An arginine on a helix of the target, a DUF1491 family protein from Rhodospirillales, stands out at this site: all three binding loops (CDRs) of the starting nanobody reach it.

Target sequence: MDSVSWDEERIASHVWIMAGIRSSNQRGIPAMLRHRGEAMSGLLLLKIALLDGTARAYTQQRDLDGRLGWMGVPRDEALPEPEIEAYLERTLARDPDLWLVEVEDPQGRNPFAETALG

Starting nanobody: QVQLVESGGGLVQAGDSLRLSCAASGLTSSIFIMGWFRQAPGREREFVASILVDDGTTYGTDSVKGRFAISRDNAKNTMYLQMNSLKPEDTAVYYCAAVELLGPGRLKAYWGQGTQVTVSS

Structure prediction before any mutation:
Amino acid sequence: MDSVSWDEERIASHVWIMAGIRSSNQRGIPAMLRHRGEAMSGLLLLKIALLDGTARAYTQQRDLDGRLGWMGVPRDEALPEPEIEAYLERTLARDPDLWLVEVEDPQGRNPFAETALG
Amino acid sequence: QVQLVESGGGLVQAGDSLRLSCAASGLTSSIFIMGWFRQAPGREREFVASILVDDGTTYGTDSVKGRFAISRDNAKNTMYLQMNSLKPEDTAVYYCAAVELLGPGRLKAYWGQGTQVTVSS
């Protein structure tokens, strides 16, 4: 399981999310920002469009030890794209502090899984 | 080696304007974003504004939106923060930052030493 890390004392969510988008595009995995969240600490809601009518979505959640990880939402599987979009719309309505990035990748890769501050 | 030096801070009255400068040297082609952060006494450092190096796209956080404008002079390797309609709540040490994307999942941030902005009522 890949994780996303950041330096909350040095780097804002805005910075590492924009870095992940740039890195994904540089690797030929199209990524775009769909919704801006809270700049310092807003968490990332990620959609990966599989380009076959389905998508996967992930959210960041802290585990009991405070570590950030990726959790498949609404379920940990590829779902019809309209179902994913409805989930994303409801989730952002409840928490507009979340960031939303959309990635297009038939392989379902998460380009944010290896983002780290050095 | 990347070095960032802020200037332009000072003591001003509420409603005044200030322009901060960040002189940068040693920037590499891997620097993809530059920005301003601030830290008030007893508070955590917070993001203020950013500018993308490649296309100049800017963003300012909600608390400064409409009042602060970030810009960059590529020829001079200098970043600016124009601060208008200053409020006592803007009092802080302002830091410029540059962030390098070294590869997938690898970032490195460089920070200036800071410049004090004090806004009296």

That arginine is R22, with residues numbered sequentially along each chain rather than by an antibody scheme. The binder also meets the target's H14, M18 and A19 in helical structure, and R36, A39 and M40 in a loop. All structures and effects on binding here are computational predictions, not measurements. Each candidate adds mutations to the working design, the best one so far.

## Candidate 1: positions 102 and 105

In the binder's CDR3, L102 has no stable contact, while G105 hydrogen-bonds backbone to backbone with target E114. What do L102→I and G105→F do?

Result: The pair is predicted to diminish binding and is dropped. I102 stays unengaged, and F105 rests against target W16, G20 and F112. The binder shifts, perhaps to accommodate the ring, and loses contact with target A12 and A39.

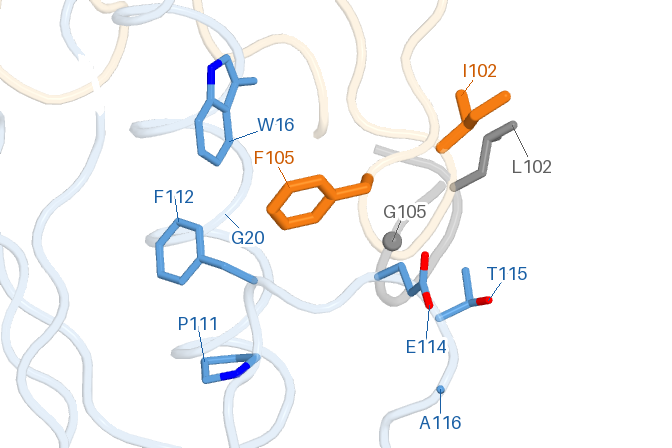
G105→F and L102→I, with old side chains gray, new ones orange, and target residues including W16, G20, F112 and E114 blue. Here and below, any dashes link polar atoms that lie close in one sampled model; the text goes by what most predictions agree on, which may be fewer bonds.

## Candidate 2: positions 104 and 106

Binder P104 lies against target R27, and binder R106 has no regular partner. How do P104→R and R106→L fare?

Result: They are expected to hurt badly. No reliable binding pose emerges. An arginine near target R27 could be repelled, but neither mutation is tested alone.

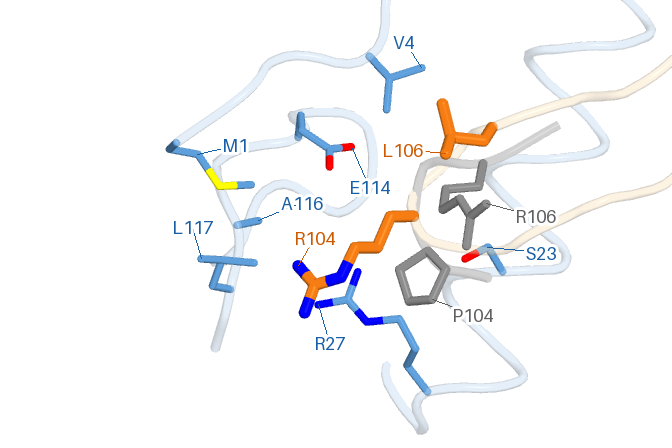
P104→R and R106→L, shown with target S23, R27, E114 and A116.

## Candidate 3: position 104

What if the proline touching target R27 changes on its own, through P104→W?

Result: This is predicted to diminish binding. W104 reaches target R27 and E114, but the binder moves and loses packing against target A12, V15 and A39. Proline's compact, rigid ring may suit the shape of CDR3 better.

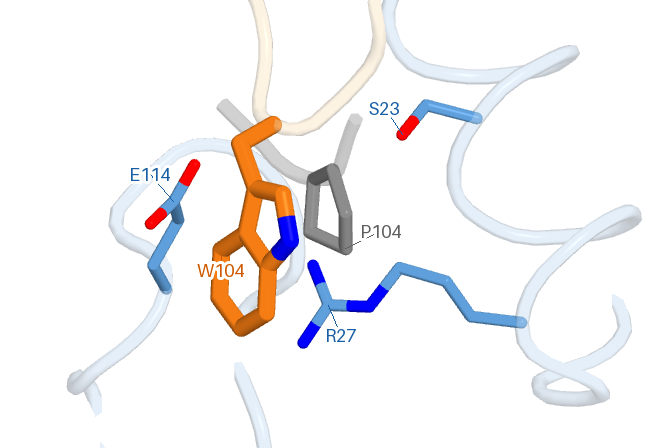
P104→W with target S23, R27 and E114.

## Candidate 4: position 107

L107 in the binder's CDR3 sits against target W16 and A19. What comes of L107→M?

Result: The mutation is expected to hurt. M107 keeps both partners and adds target V15, so the contacts do not explain the loss.

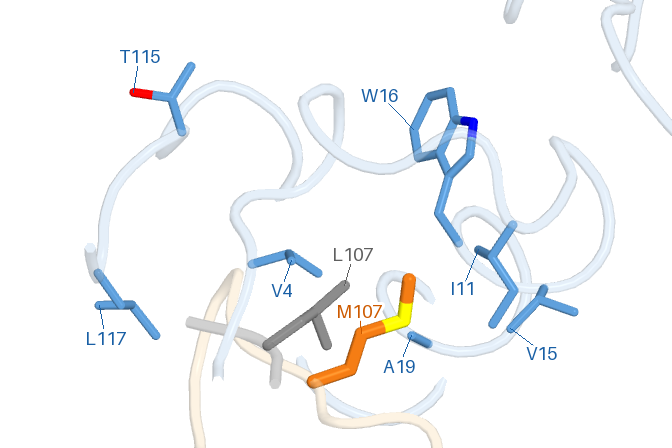
L107→M with target V15, W16 and A19.

## Candidate 5: position 101

Binder L101, also in CDR3, leans on target R22 and S23. What is the effect of L101→K?

Result: Predicted binding diminishes sharply, and the binder cannot be placed with confidence. Lysine probably brings an unwelcome positive charge beside target R22.

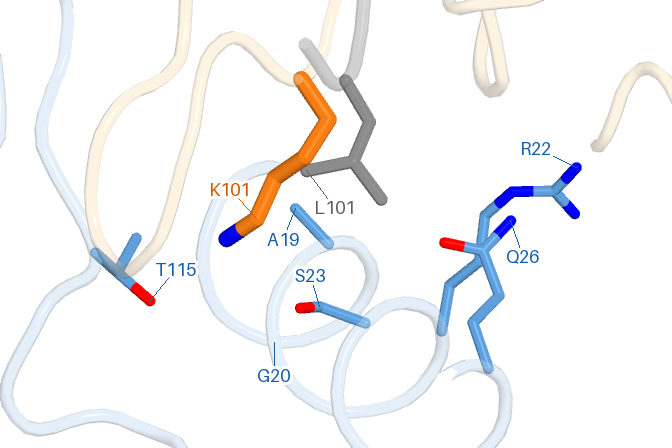
L101→K laid onto the earlier design's pose, with target A19, R22, S23 and Q26.

## Candidate 6: position 106

Binder R106 makes no lasting contact with the target. Does R106→Y matter?

Result: Binding is expected to stay about the same, and the starting nanobody remains the working design. Y106 finds no partner either, which likely explains the indifference, although binder F37 picks up target M40.

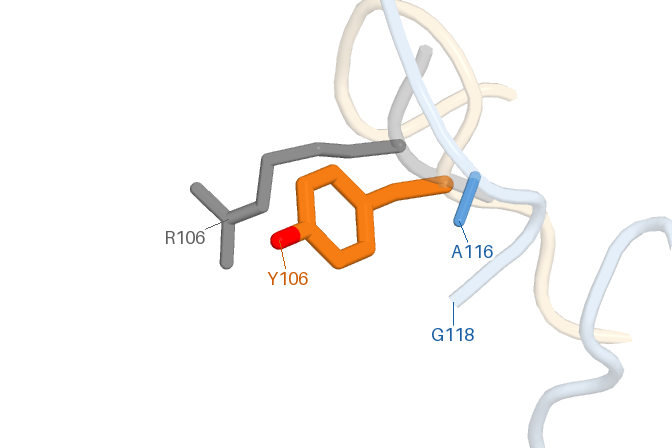
R106→Y with target A116 and G118.

## Candidate 7: positions 59 and 106

Y59 in the binder's CDR2 touches target H14 and R36, while binder R106 is unengaged. What happens with Y59→F and R106→L?

Result: Together they are predicted to boost binding, and both enter the working design. F59 keeps the old partners and adds target M18 and W99, while L106 has no stable contact. The pose shifts, and binder S29 and T58 gain backbone hydrogen bonds to target R22 and R36, respectively, as some packing on target A12, W16 and A39 is lost. Shedding the hydroxyl may let the ring settle into a largely nonpolar patch, though the credit cannot be divided between the mutations.

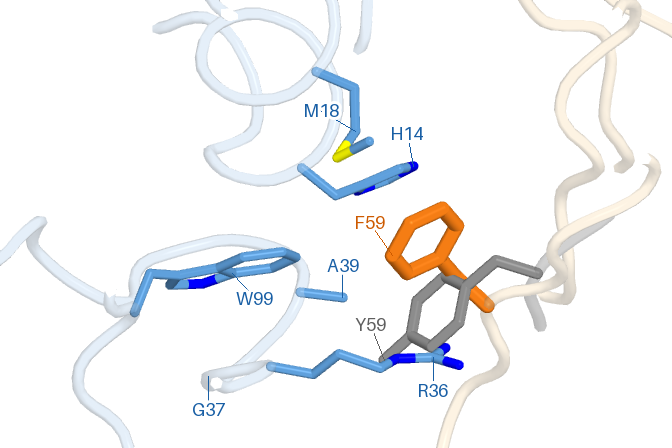
Y59→F with target H14, M18, R36 and W99.

## Candidate 8: positions 52 and 54

In the working design's CDR2, L52 rests on target M18 and D54 forms a salt bridge with target R22. What follows from L52→K and D54→N?

Result: The combination is expected to hurt greatly, and it yields no dependable pose. Placing a charge against methionine, neutralizing the arginine's partner, or both could be responsible.

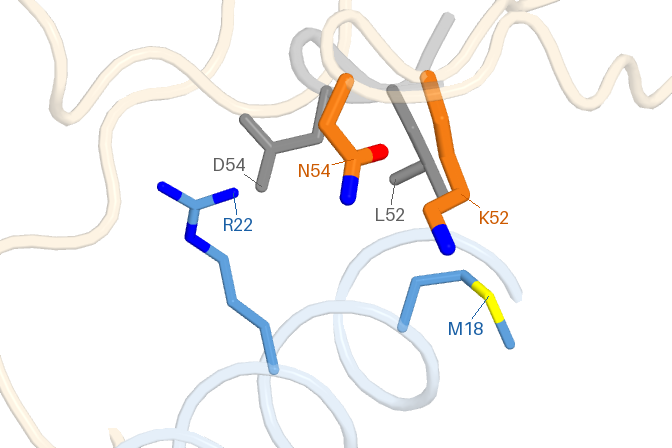
L52→K and D54→N with target M18 and R22.

## Candidate 9: position 109

A109, late in the binder's CDR3, has no consistent contact in the working design. How does A109→Y turn out?

Result: It is expected to help and is carried forward. Y109 lies against target V4 and I11, while binder L107 lets go of I11. The larger side chain apparently reaches a hydrophobic surface that alanine is too short to cover.

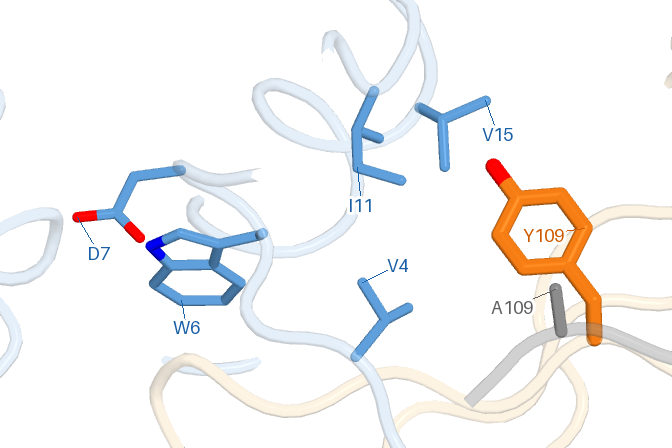
A109→Y with target V4, W6 and I11.

## Candidate 10: positions 31 and 105

Binder I31, in CDR1, grazes target R22. Binder G105 now hydrogen-bonds through its backbone to target S5 and W6. What do I31→T and G105→D bring?

Result: They are predicted to diminish binding substantially. T31 has no stable partner, and D105 lies against target T115 and A116 instead. Binder L101 loses target W6, and binder Y109 loses target I11. Replacing glycine may loosen CDR3 from the target's N-terminal segment, but I31→T could contribute.

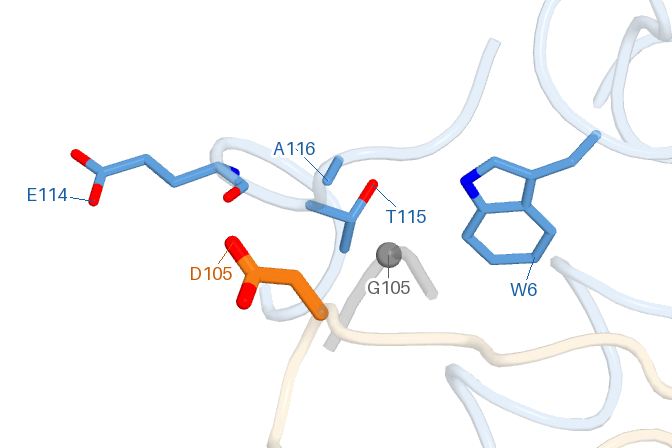
G105→D with target W6, E114, T115 and A116.

## Candidate 11: positions 101 and 104

Binder L101 now contacts target W6, R22 and S23, while binder P104 brushes target W6, S23 and R27. What about L101→W with P104→L?

Result: This pair is expected to hurt severely. W101 touches target A19 and S23, and L104 holds nothing consistently. Target W6 also loses its hydrogen bond to binder G105 and its packing with binder L107. Extra bulk or the missing proline may reshape the loop.

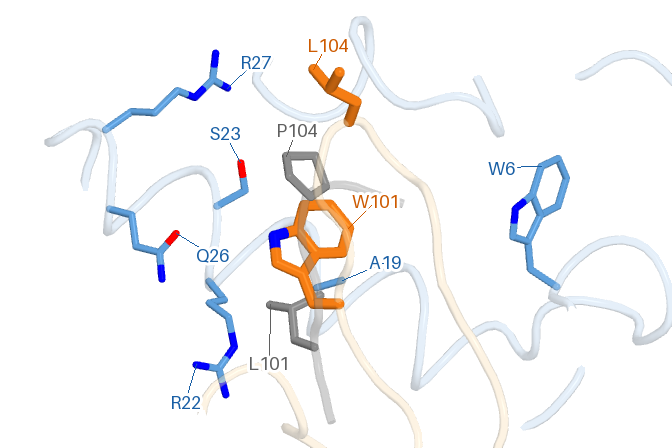
L101→W and P104→L with target W6, A19, R22, S23 and R27.

## Candidate 12: positions 54 and 106

Binder D54 pairs with the charge of target R22, and binder L106 skims target S3 through W6. How does the design respond to D54→H and L106→N?

Result: Predicted binding diminishes. H54 touches and hydrogen-bonds to target R22 without a salt bridge, and N106 is unengaged. The binder shifts, losing the hydrogen bond from its S29 and the contacts of its L101 and G105 with target W6. The lost charge pair is a plausible cause, though not an isolated one.

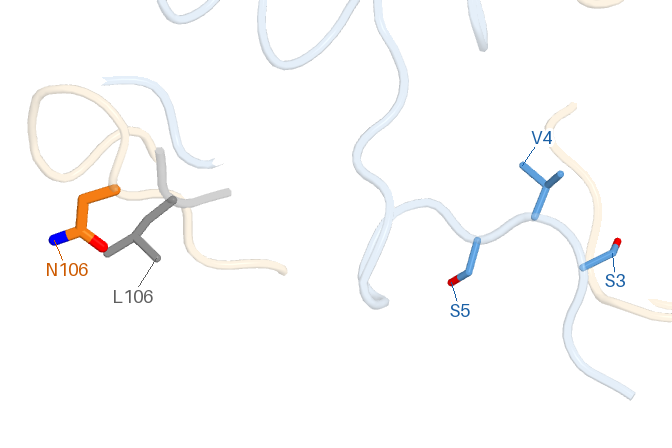
L106→N with target S3, V4 and S5.

## Candidate 13: position 59

Binder F59 now sits among target H14, R36, A39 and W99. What does F59→S do?

Result: The mutation is predicted to diminish binding greatly. S59 retains only target H14. Binder F47 loses that histidine, and binder T58 loses its hydrogen bond to target R36. Serine seems too small to fill the patch and support its neighbours.

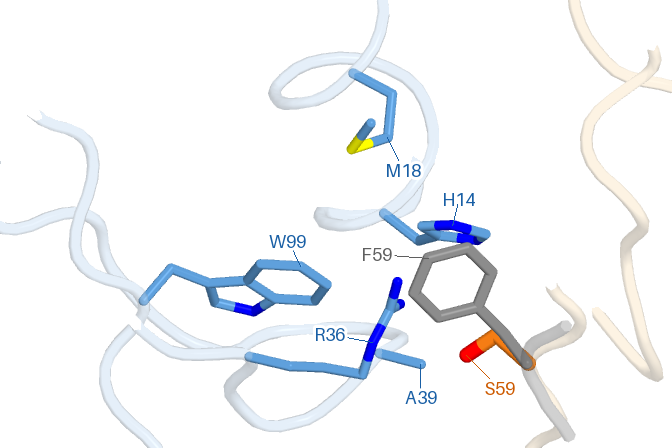
F59→S with target H14, R36, A39 and W99.

## Candidate 14: positions 59 and 104

With binder F59 in that same patch and binder P104 lightly touching target W6, S23 and R27, how do F59→L and P104→A fare?

Result: They are expected to hurt considerably, and the binder's placement becomes uncertain. Losing the aromatic ring, the proline's stiffness, or both may be the reason.

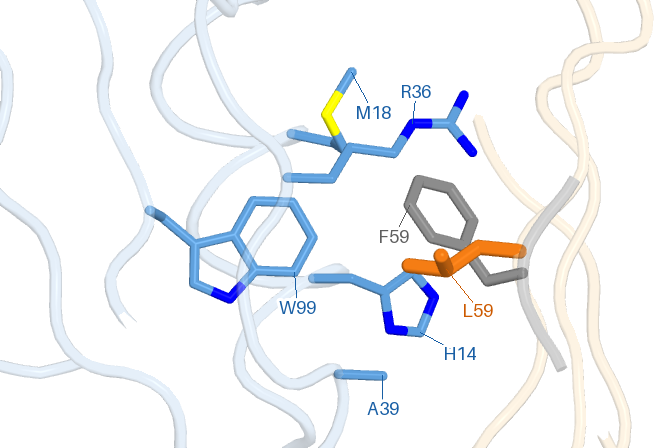
F59→L with target H14, M18, R36, A39 and W99.

## Candidate 15: positions 59 and 105

Binder F59 contacts target H14, R36, A39 and W99, and the backbone of binder G105 bonds to target S5 and W6. What if F59→L comes with G105→K?

Result: Expected binding diminishes steeply. L59 keeps only target H14 and R36. K105 retains the backbone bond to target W6, forms a salt bridge with target D7 and hydrogen-bonds to the backbone of target F112 and E114. However, binder L101 loses target W6, and binder Y109 loses target I11. The new polar contacts apparently cannot offset the lost packing, and either mutation may be responsible.

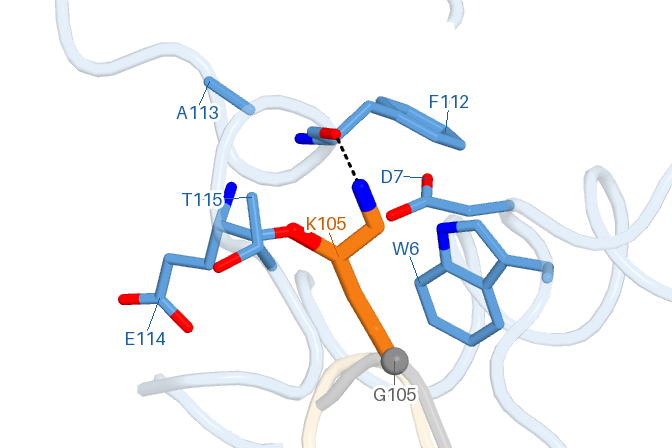
G105→K with target W6, D7, F112 and E114.

## Candidate 16: position 32

F32 in the binder's CDR1 covers target M18, A19 and R22. What comes of F32→K?

Result: It is expected to hurt badly, with no trustworthy pose to inspect. Lysine probably fails to cover the nonpolar helix surface and is repelled by target R22.

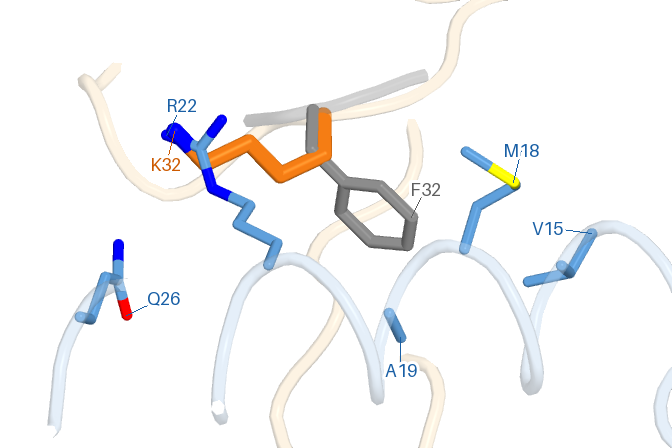
F32→K laid onto the earlier design's pose, with target M18, A19 and R22.

## Candidate 17: position 109

Binder Y109 rests on target V4 and I11. What is the effect of Y109→M?

Result: This is predicted to diminish binding. M109 only grazes target V4, suggesting that a broad ring spans this surface better than a flexible chain.

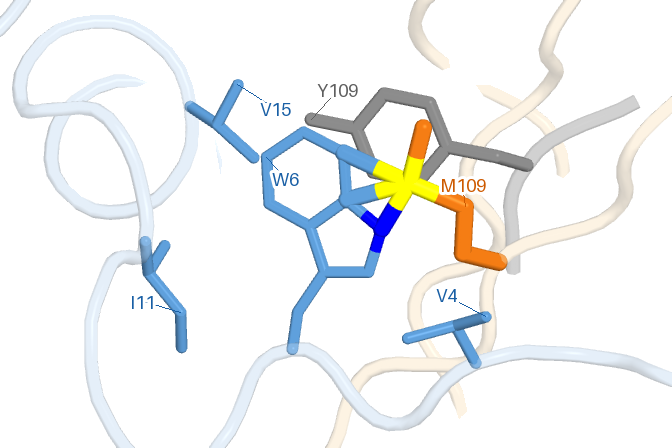
Y109→M with target V4, W6, I11 and V15.

## What does this target want from a binder?

The best design overall is candidate 9, which carries Y59→F, R106→L and A109→Y. Together these are predicted to boost binding greatly over the start, with a confidently modelled interface.

Final sequence: QVQLVESGGGLVQAGDSLRLSCAASGLTSSIFIMGWFRQAPGREREFVASILVDDGTTFGTDSVKGRFAISRDNAKNTMYLQMNSLKPEDTAVYYCAAVELLGPGLLKYYWGQGTQVTVSS

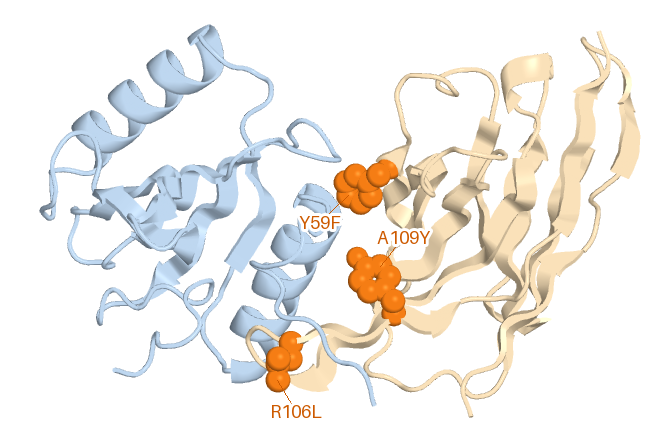
The whole final complex, with the target pale blue, the binder pale orange and the side chains that differ from the start as orange spheres.

The predictions favor aromatic side chains at binder positions 32, 59 and 109. F32 covers target M18, A19 and R22, F59 fills the patch formed by target H14, R36, A39 and W99, and Y109 spans target V4 and I11. Serine at 59 and methionine at 109 each do worse as single mutations, and leucine at 59 fares poorly in both pairings.

Around target R22, they favor a negative charge at binder position 54, with nonpolar packing from binder F32, L52 and L101. Lysine is best avoided at 32 and 101, and probably at 52, although the evidence for 52 and 54 comes only from paired mutations.

In CDR3, they favor keeping P104, G105 and L107. In the final model, binder G105 and L107 make backbone hydrogen bonds along target V4 to W6. Every candidate that replaces the glycine does worse, though each carries another mutation. Position 106 appears more tolerant. Larger side chains at 104 or 105 are best avoided, since the new contacts they make come with losses elsewhere in the interface.